Engineer: The target is a transcriptional activator from Actinophytocola oryzae, possibly just one domain of it: MARGPAQALSLVDALAMDKRLTGHHRLHAVRAHLLEMSGDTEGALAEYRLAAGLTRSLPEQRYLHTRAAALATRTRHPSWPARPGQPG

The starting minibinder is: MSKKFKNLLKKLLKKDPEVFLDVALQVIMMRHAAENGEGSEKEFKEDFNDIVKLLEKNGEDKDLIKEFKKLAKKPSKKGIKKIVKYIEDILS

The two are predicted to dock like this:
């Protein structure tokens, strides 16, 4: 069940359906940012990687790969906070 | 930075969503650099001037261009963060 905000990305999702923006890496990069803000780490990771593959800008590639790597580390260690007594 | 600036960004999204997304990604990258202690004042000036050039090339609102020219003359981490906040609010 999705736990993120229901409408946090509604405008970006509508832009994704705009035929002028189909395949637009900047749309995917911005969407990734909003997904990350909403806590959808796996969705954000996928969008960052997609955007990085679509751009030829080296500064953009570096940024997008850096964000993806940071999220991949967090996803790989979902319980890294060492908090005793966490309810199961 | 004013509520008028946020409204100018909203108008840009409606008129030229592709240009809005270009600006959005650029300022999000600038905020990331600022938060990580990366990027110099010179680099932020160049980034804002690139945004000005993009807006001029696309014939965008003169008041919006003027706002980005002010930022290019005196960039600040606070200003960068505020623009990103406006963009996040607009897209939410």
């Amino acid at each position: 069940m999705a736990r993120g905000p229901a409408q946090a990305l509604s405008l970006v999702d509508a832009l994704a359906m705009d035929k002028r923006l189909t395949g637009h890496h900047r749309l995917h990069a911005v969407r990734a940012h909003l997904l990350e803000m909403s806590g959808d780490t796996e969705g954000a990771l996928a969008e960052y990687r997609l955007a990085a593959g679509l751009t030829r800008s080296l500064p953009e590639q570096r940024y997008l790969h850096t964000r993806a790597a940071a999220l991949a580390t967090r996803t790989r260690h979902p319980s890294w906070p060492a908090r005793p007594g966490q309810p199961g | 930075m004013s509520k008028k600036f946020k409204n100018l960004l909203k108008k840009l999204l409606k008129k030229d969503p592709e240009v809005f997304l270009d600006v959005a990604l650029q300022v999000i990258m600038m905020r990331h650099a600022a938060e990580n202690g990366e990027g110099s004042e010179k680099e932020f000036k160049e980034d804002f001037n690139d945004i000005v050039k993009l807006l001029e090339k696309n014939g965008e609102d003169k008041d919006l261009i003027k706002e980005f020219k002010k930022l290019a003359k005196k960039p600040s981490k606070k200003g960068i963060k505020k623009i990103v906040k406006y963009i996040e609010d607009i897209l939410s």

Analyst: The structures and outcomes here are unverified predictions, computed rather than measured.

Engineer: The first candidate is E18F. The binder's Glu18 sits in a loop and rests against the target's Leu21. Would the binder be predicted to bind better or worse?

Analyst: Much worse, apparently, so the starting design remains the running best. The model no longer places the binder with confidence. A bulky aromatic ring may be hard to accommodate where a flexible, charged side chain used to sit.

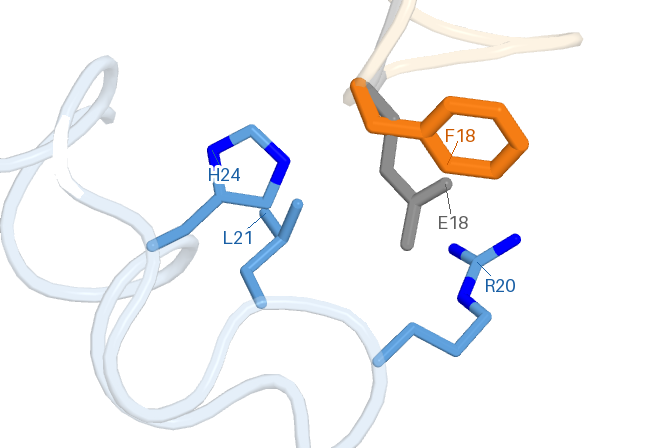
E18F, with the variant laid onto the earlier pose near the target's Arg20, Leu21 and His24; in close-ups the old side chain is gray, the new one orange and the target's residues blue. In every panel, a dashed line is a polar contact in that particular model; the text counts only contacts that most of the models share.

Engineer: Imagine a version that differs only by L25N. Leu25, in the binder's second helix, lies against the target's Arg26, Ala29 and Glu60. How would its predicted affinity compare?

Analyst: Far lower, and the edit is dropped. No reliable binding position emerges. Leucine probably covers the alanine and the carbon stretches of the two charged side chains, a job for which the shorter, polar asparagine is poorly suited.

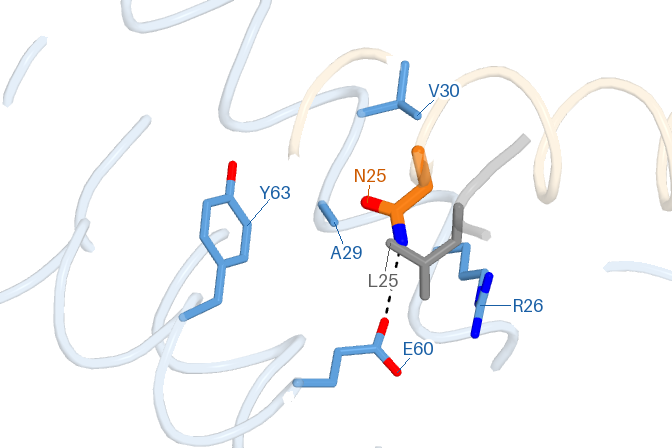
L25N, with the target's Arg26, Ala29, Val30, Glu60 and Tyr63.

Engineer: Glu88, in the binder's fifth helix, hydrogen-bonds to the target's His33 and touches its Met37. What does E88M do to the modelled strength of the complex?

Analyst: It weakens it greatly, so glutamate stays. The binder's placement becomes uncertain. Methionine has a similar reach but no carboxylate, which suggests that the polar link to His33 matters.

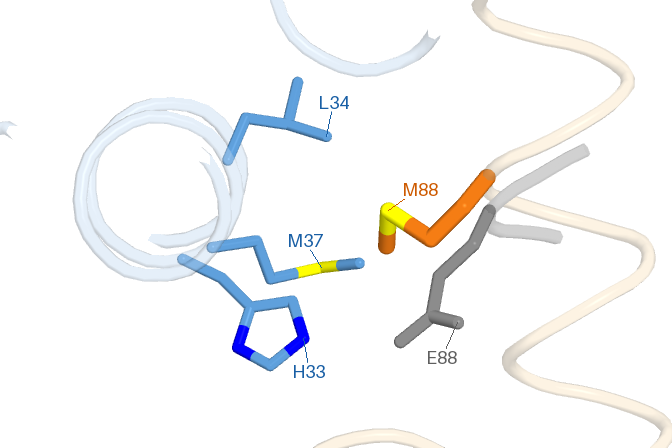
E88M, with the target's His33, Leu34 and Met37.

Engineer: The binder's own Leu21, early in its second helix, nestles against the target's Leu27 and Val30. Up, down or flat: predicted binding after L21S?

Analyst: Sharply down, and we discard it. The model cannot settle on an arrangement for the complex. Serine is small and polar, and likely offers too little nonpolar surface to this hydrophobic patch.

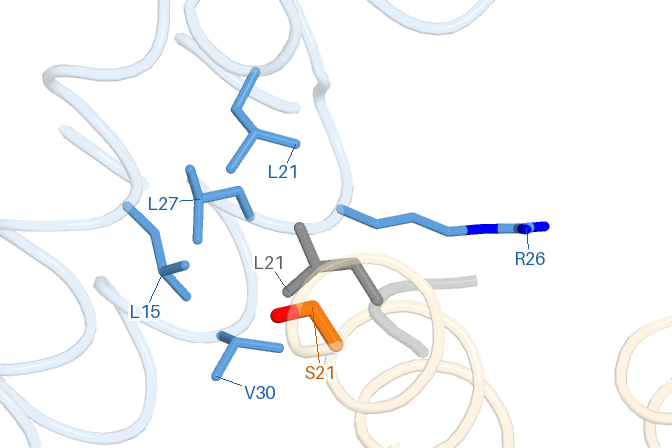
L21S, with the target's Leu15, Leu21, Arg26, Leu27 and Val30.

Engineer: His32, further along that binder helix, leans on the target's Tyr63. Is binding expected to be better or worse after H32A?

Analyst: Worse, so the starting design still leads. Alanine keeps a contact with Tyr63, but a methyl group presumably covers less of the tyrosine than the histidine ring does.

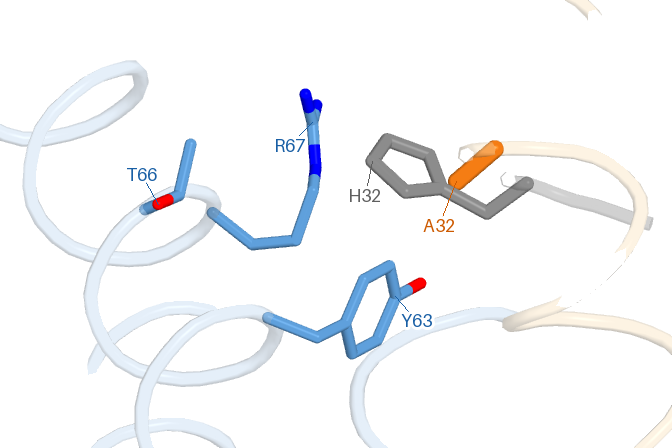
H32A, with the target's Tyr63, Thr66 and Arg67.

Engineer: Suppose L21T replaces the binder leucine that meets the target's Leu27 and Val30. How would the predicted affinity compare?

Analyst: Roughly unchanged, and the running best stays as it is. Thr21 touches the target's His24, Arg26 and Leu27. The binder's Lys15 gains a backbone hydrogen bond with the target's Arg20, and its Asp22 a hydrogen bond with His24, while its Leu13 loses the target's Leu11. These changes may cancel out, with threonine's methyl group supplying nonpolar contact that serine lacks.

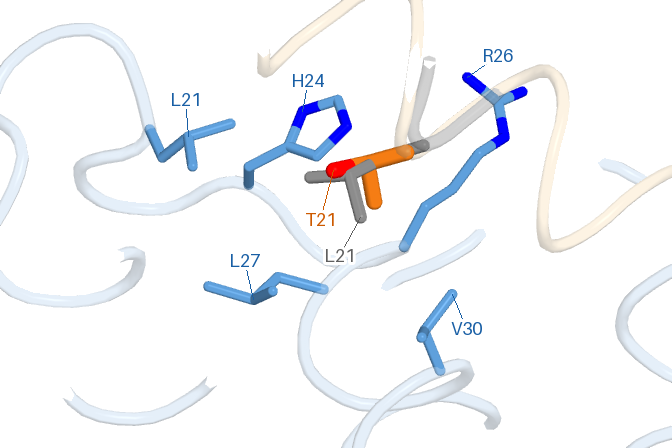
L21T, with the target's Leu21, His24, Arg26, Leu27 and Val30.

Engineer: What does L21P do to the modelled complex? It replaces the same leucine, beside the target's Leu27 and Val30.

Analyst: It strengthens it, and this becomes the running best. Pro21 fits against the target's His24, Arg26 and Leu27. The binder's Ala24 now reaches Val30, and its Glu18 gains a backbone hydrogen bond with His24. Threonine touches the same target residues without a benefit, so the difference may lie in proline's rigid, nonpolar ring, which is often well tolerated at the start of a helix.

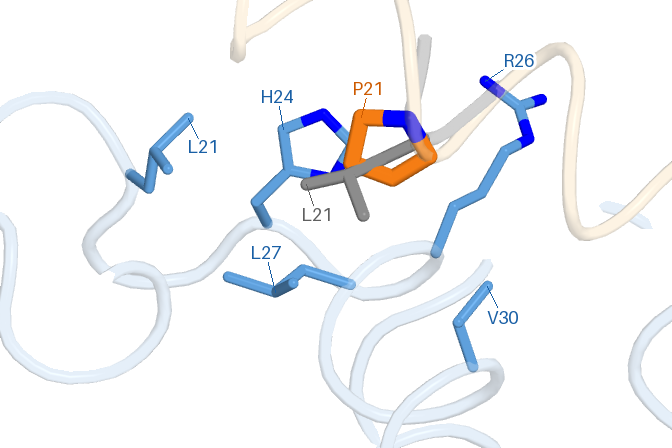
L21P, with the target's Leu21, His24, Arg26, Leu27 and Val30.

Engineer: Ile90, in the binder's fifth helix, only grazes the target's Leu11. Up, down or flat: computed binding after I90V?

Analyst: Down, so isoleucine stays. Valine brushes Leu11 just as lightly, but the binder's Ala24 loses the target's Val30. The local contacts don't explain the result; perhaps Ile90 helps hold the binder's own helices in position.

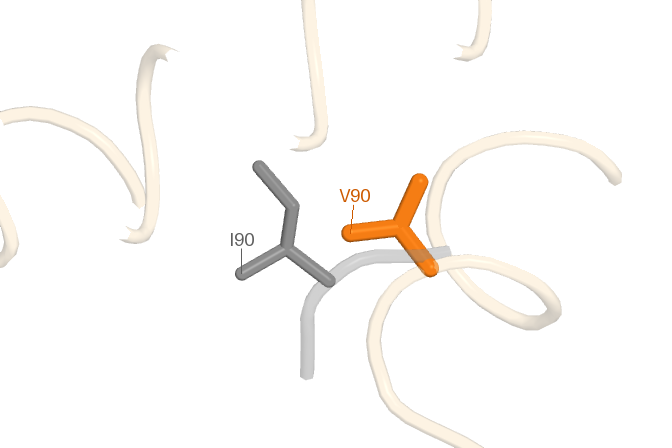
I90V, with no target residue close enough to be drawn.

Engineer: Asp22, in the binder's second helix, lies against the target's Arg26 and forms a salt bridge with it. Would D22N be predicted to bind better or worse?

Analyst: Worse, and it is set aside. Asn22 still touches Arg26 and hydrogen-bonds to it, but the salt bridge is gone. Since the two side chains have nearly the same shape, the negative charge is probably what counts.

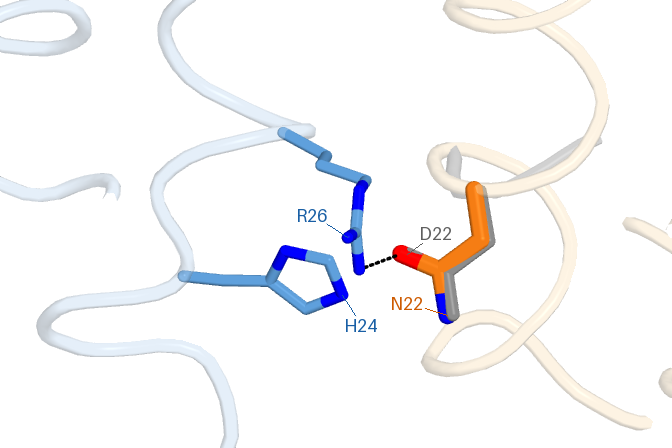
D22N, with the target's His24 and Arg26.

Engineer: Picture the running best with only E88P added. The binder's Glu88 now hydrogen-bonds to the target's His33 and touches His33, Leu34 and Met37. How would the expected affinity compare?

Analyst: Lower, so we keep glutamate. Pro88 meets the target's Gly4, Leu34 and Met37, with no bond to His33. The binder's Glu18, Ile28 and Leu91 pick up the target's Arg20, Tyr63 and Ala8 respectively, but Ala24 loses Val30 and Leu91 loses Leu34. As with methionine, the missing hydrogen bond is a plausible cause, and proline may also disturb this helix.

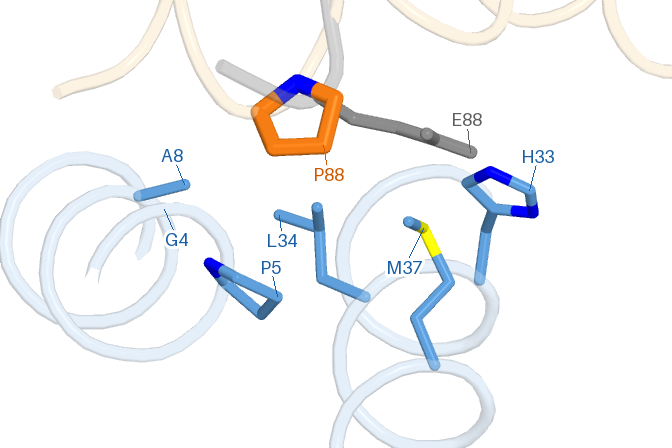
E88P, with the target's Gly4, Pro5, Ala8, His33, Leu34 and Met37.

Engineer: Arg31, in the binder's second helix, also hydrogen-bonds to the target's His33. What does R31Q do to the predicted strength of the complex?

Analyst: It strengthens it, and the running best now carries L21P and R31Q. Gln31 makes only faint contact with His33, so the contacts don't account for the gain. Possibly a long, positively charged side chain costs more here than its hydrogen bond returns.

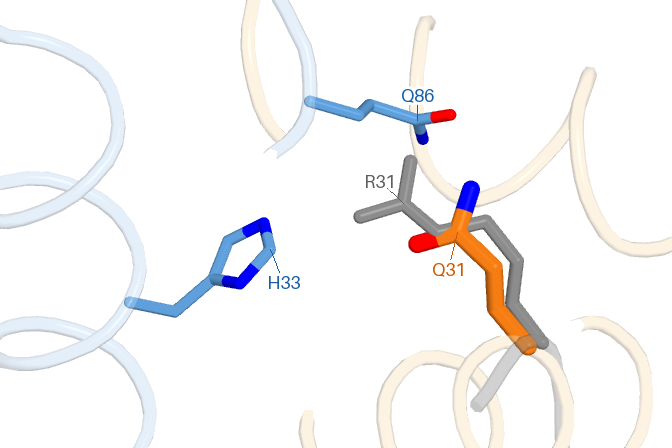
R31Q, with the target's His33 and Gln86.

Engineer: Leu13, in the binder's first helix, sits against the target's Leu11 and Leu15. Up, down or flat: modelled binding after L13F?

Analyst: Far down, and it is not kept. Phe13 retains Leu15 but loses Leu11, and the binder's Leu91 loses its backbone hydrogen bond with the target's Val12. The ring may be too bulky to let the target's helix sit close.

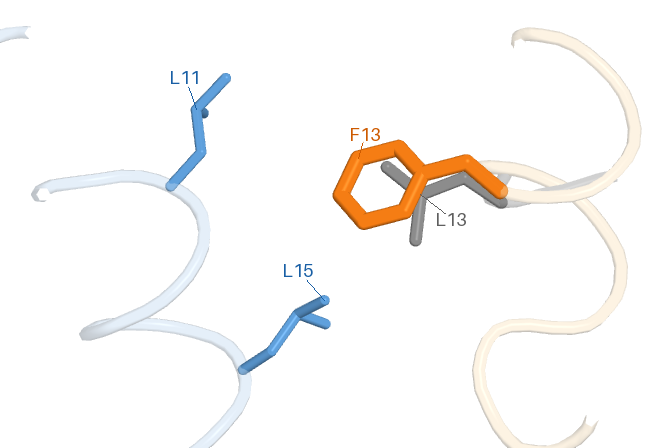
L13F, with the target's Leu11 and Leu15.

Engineer: H32A comes up again, this time on the current running best, where the binder's His32 still rests on the target's Tyr63. Is predicted binding better or worse?

Analyst: Much worse, so histidine stays. The binder adopts a different pose, in which Ala32 merely skims the target's Gly4, Pro5, Ala8, Leu34 and Met37. The edit hurts in both backgrounds, suggesting that the ring against Tyr63 helps anchor the binder.

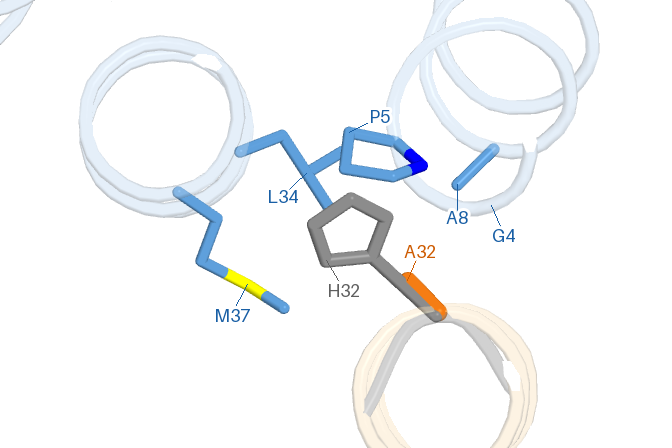
H32A, with the old binder laid onto the new pose near the target's Gly4, Pro5, Ala8, Leu34 and Met37.

Engineer: Imagine changing only E18D. The binder's loop residue Glu18 touches the target's Leu21 and has a backbone hydrogen bond with its His24. How would the computed affinity compare?

Analyst: It is comparable, and the edit is not carried forward. Asp18 keeps the bond to His24 and gives up Leu21, while the binder's Leu91 gains a backbone hydrogen bond with the target's Leu11. The Leu21 contact seems dispensable: either acidic residue serves, whereas phenylalanine does not in the starting design.

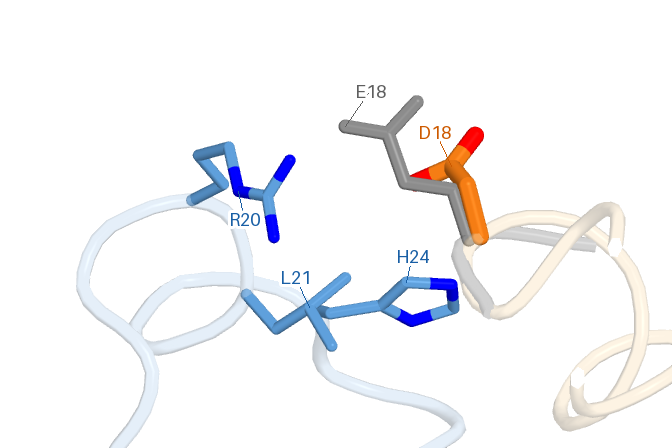
E18D, with the target's Arg20, Leu21 and His24.

Engineer: Leu91, in the binder's fifth helix, lies against the target's Val12 and Leu34, and its backbone hydrogen-bonds to that of Val12. What does L91F do to the modelled complex?

Analyst: It weakens it, so leucine remains. Phe91 touches Leu11 as well as Val12 and Leu34, but the backbone bond disappears and the binder's Glu88 no longer nestles against the target's His33. The larger ring may push this end of the binder out of position.

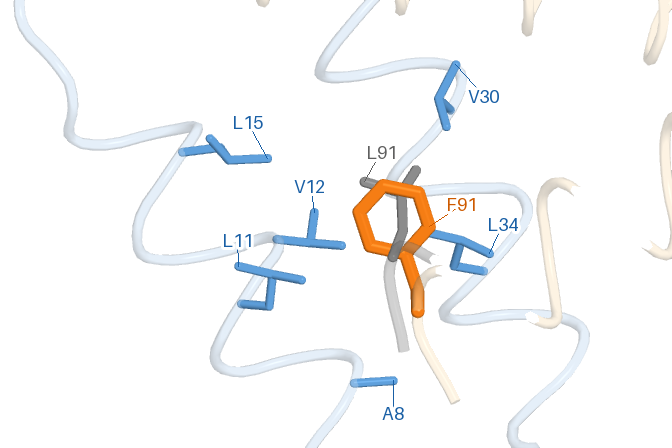
L91F, with the target's Ala8, Leu11, Val12, Leu15, Val30 and Leu34.

Engineer: L13V replaces the binder leucine that meets the target's Leu11 and Leu15. Predicted binding: up, down or flat?

Analyst: Up, and it joins L21P and R31Q in the running best. Val13 touches only Leu11, while the binder's Leu91 gains both a side-chain contact and a backbone hydrogen bond with that residue. A smaller side chain probably lets the surfaces close up, which also fits the result with phenylalanine.

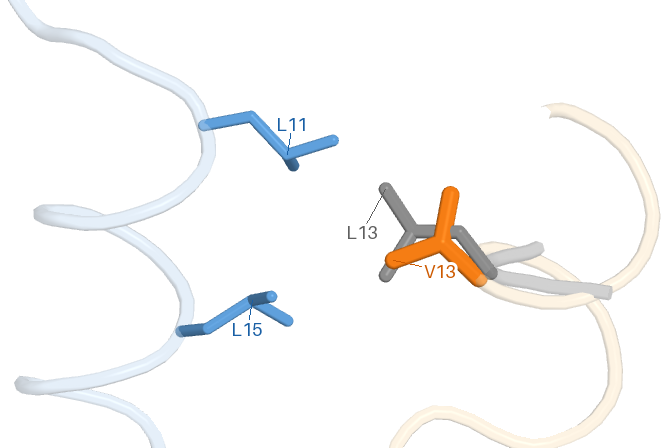
L13V, with the target's Leu11 and Leu15.

Engineer: The binder's Ile90 still has only a glancing contact with the target's Leu11. Would binding be expected to be better or worse after I90R?

Analyst: Much worse, and the running best stands. The pose changes, and Arg90 finds no consistent partner on the target. Both substitutions here hurt despite so little direct contact, so isoleucine may be supporting the binder's fold, which a long, charged side chain could upset.

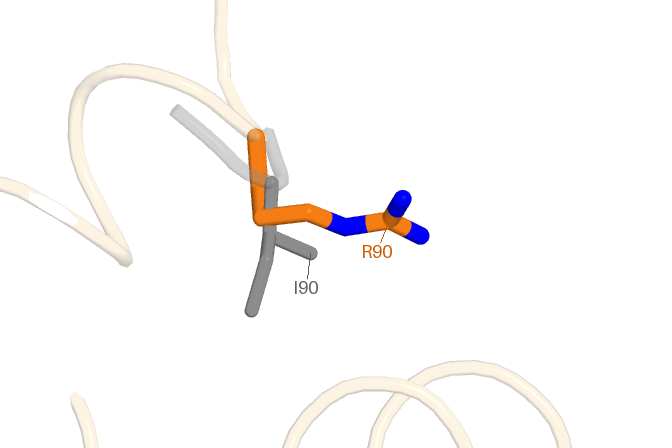
I90R, with the old binder laid onto the new pose and no target residue close enough to be drawn.

Engineer: Which design is best overall?

Analyst: The one carrying L13V, L21P and R31Q, which has a confidently modelled interface and is predicted to bind far better than the start. Its sequence is: MSKKFKNLLKKLVKKDPEVFPDVALQVIMMQHAAENGEGSEKEFKEDFNDIVKLLEKNGEDKDLIKEFKKLAKKPSKKGIKKIVKYIEDILS

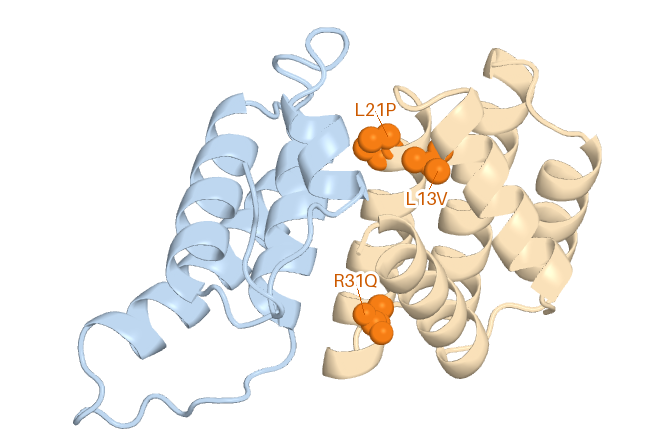
The whole final complex, with the target pale blue, the binder pale orange and the side chains that differ from the start as orange spheres.

Engineer: What does this target want from a binder?

Analyst: The predictions favor a closely fitting, largely nonpolar face with well-placed acidic residues. The binder's second helix supplies much of it: Pro21 against the target's His24, Arg26 and Leu27, a negative charge at 22 for Arg26, leucine at 25 over Ala29, and the His32 ring on Tyr63. Its Ala24, Ile28 and Met29 also meet the target, though no candidate tests them. At 31, glutamine is preferred to arginine.

Elsewhere on the binder, they favor a compact valine at 13 and leucine at 91 around the target's Leu11, glutamate at 88 for His33, either acidic residue at 18, and isoleucine at 90. They argue against phenylalanine at 13, 18 or 91, serine at 21, asparagine at 25, alanine at 32, valine or arginine at 90, and giving up the carboxylate at 22 or 88.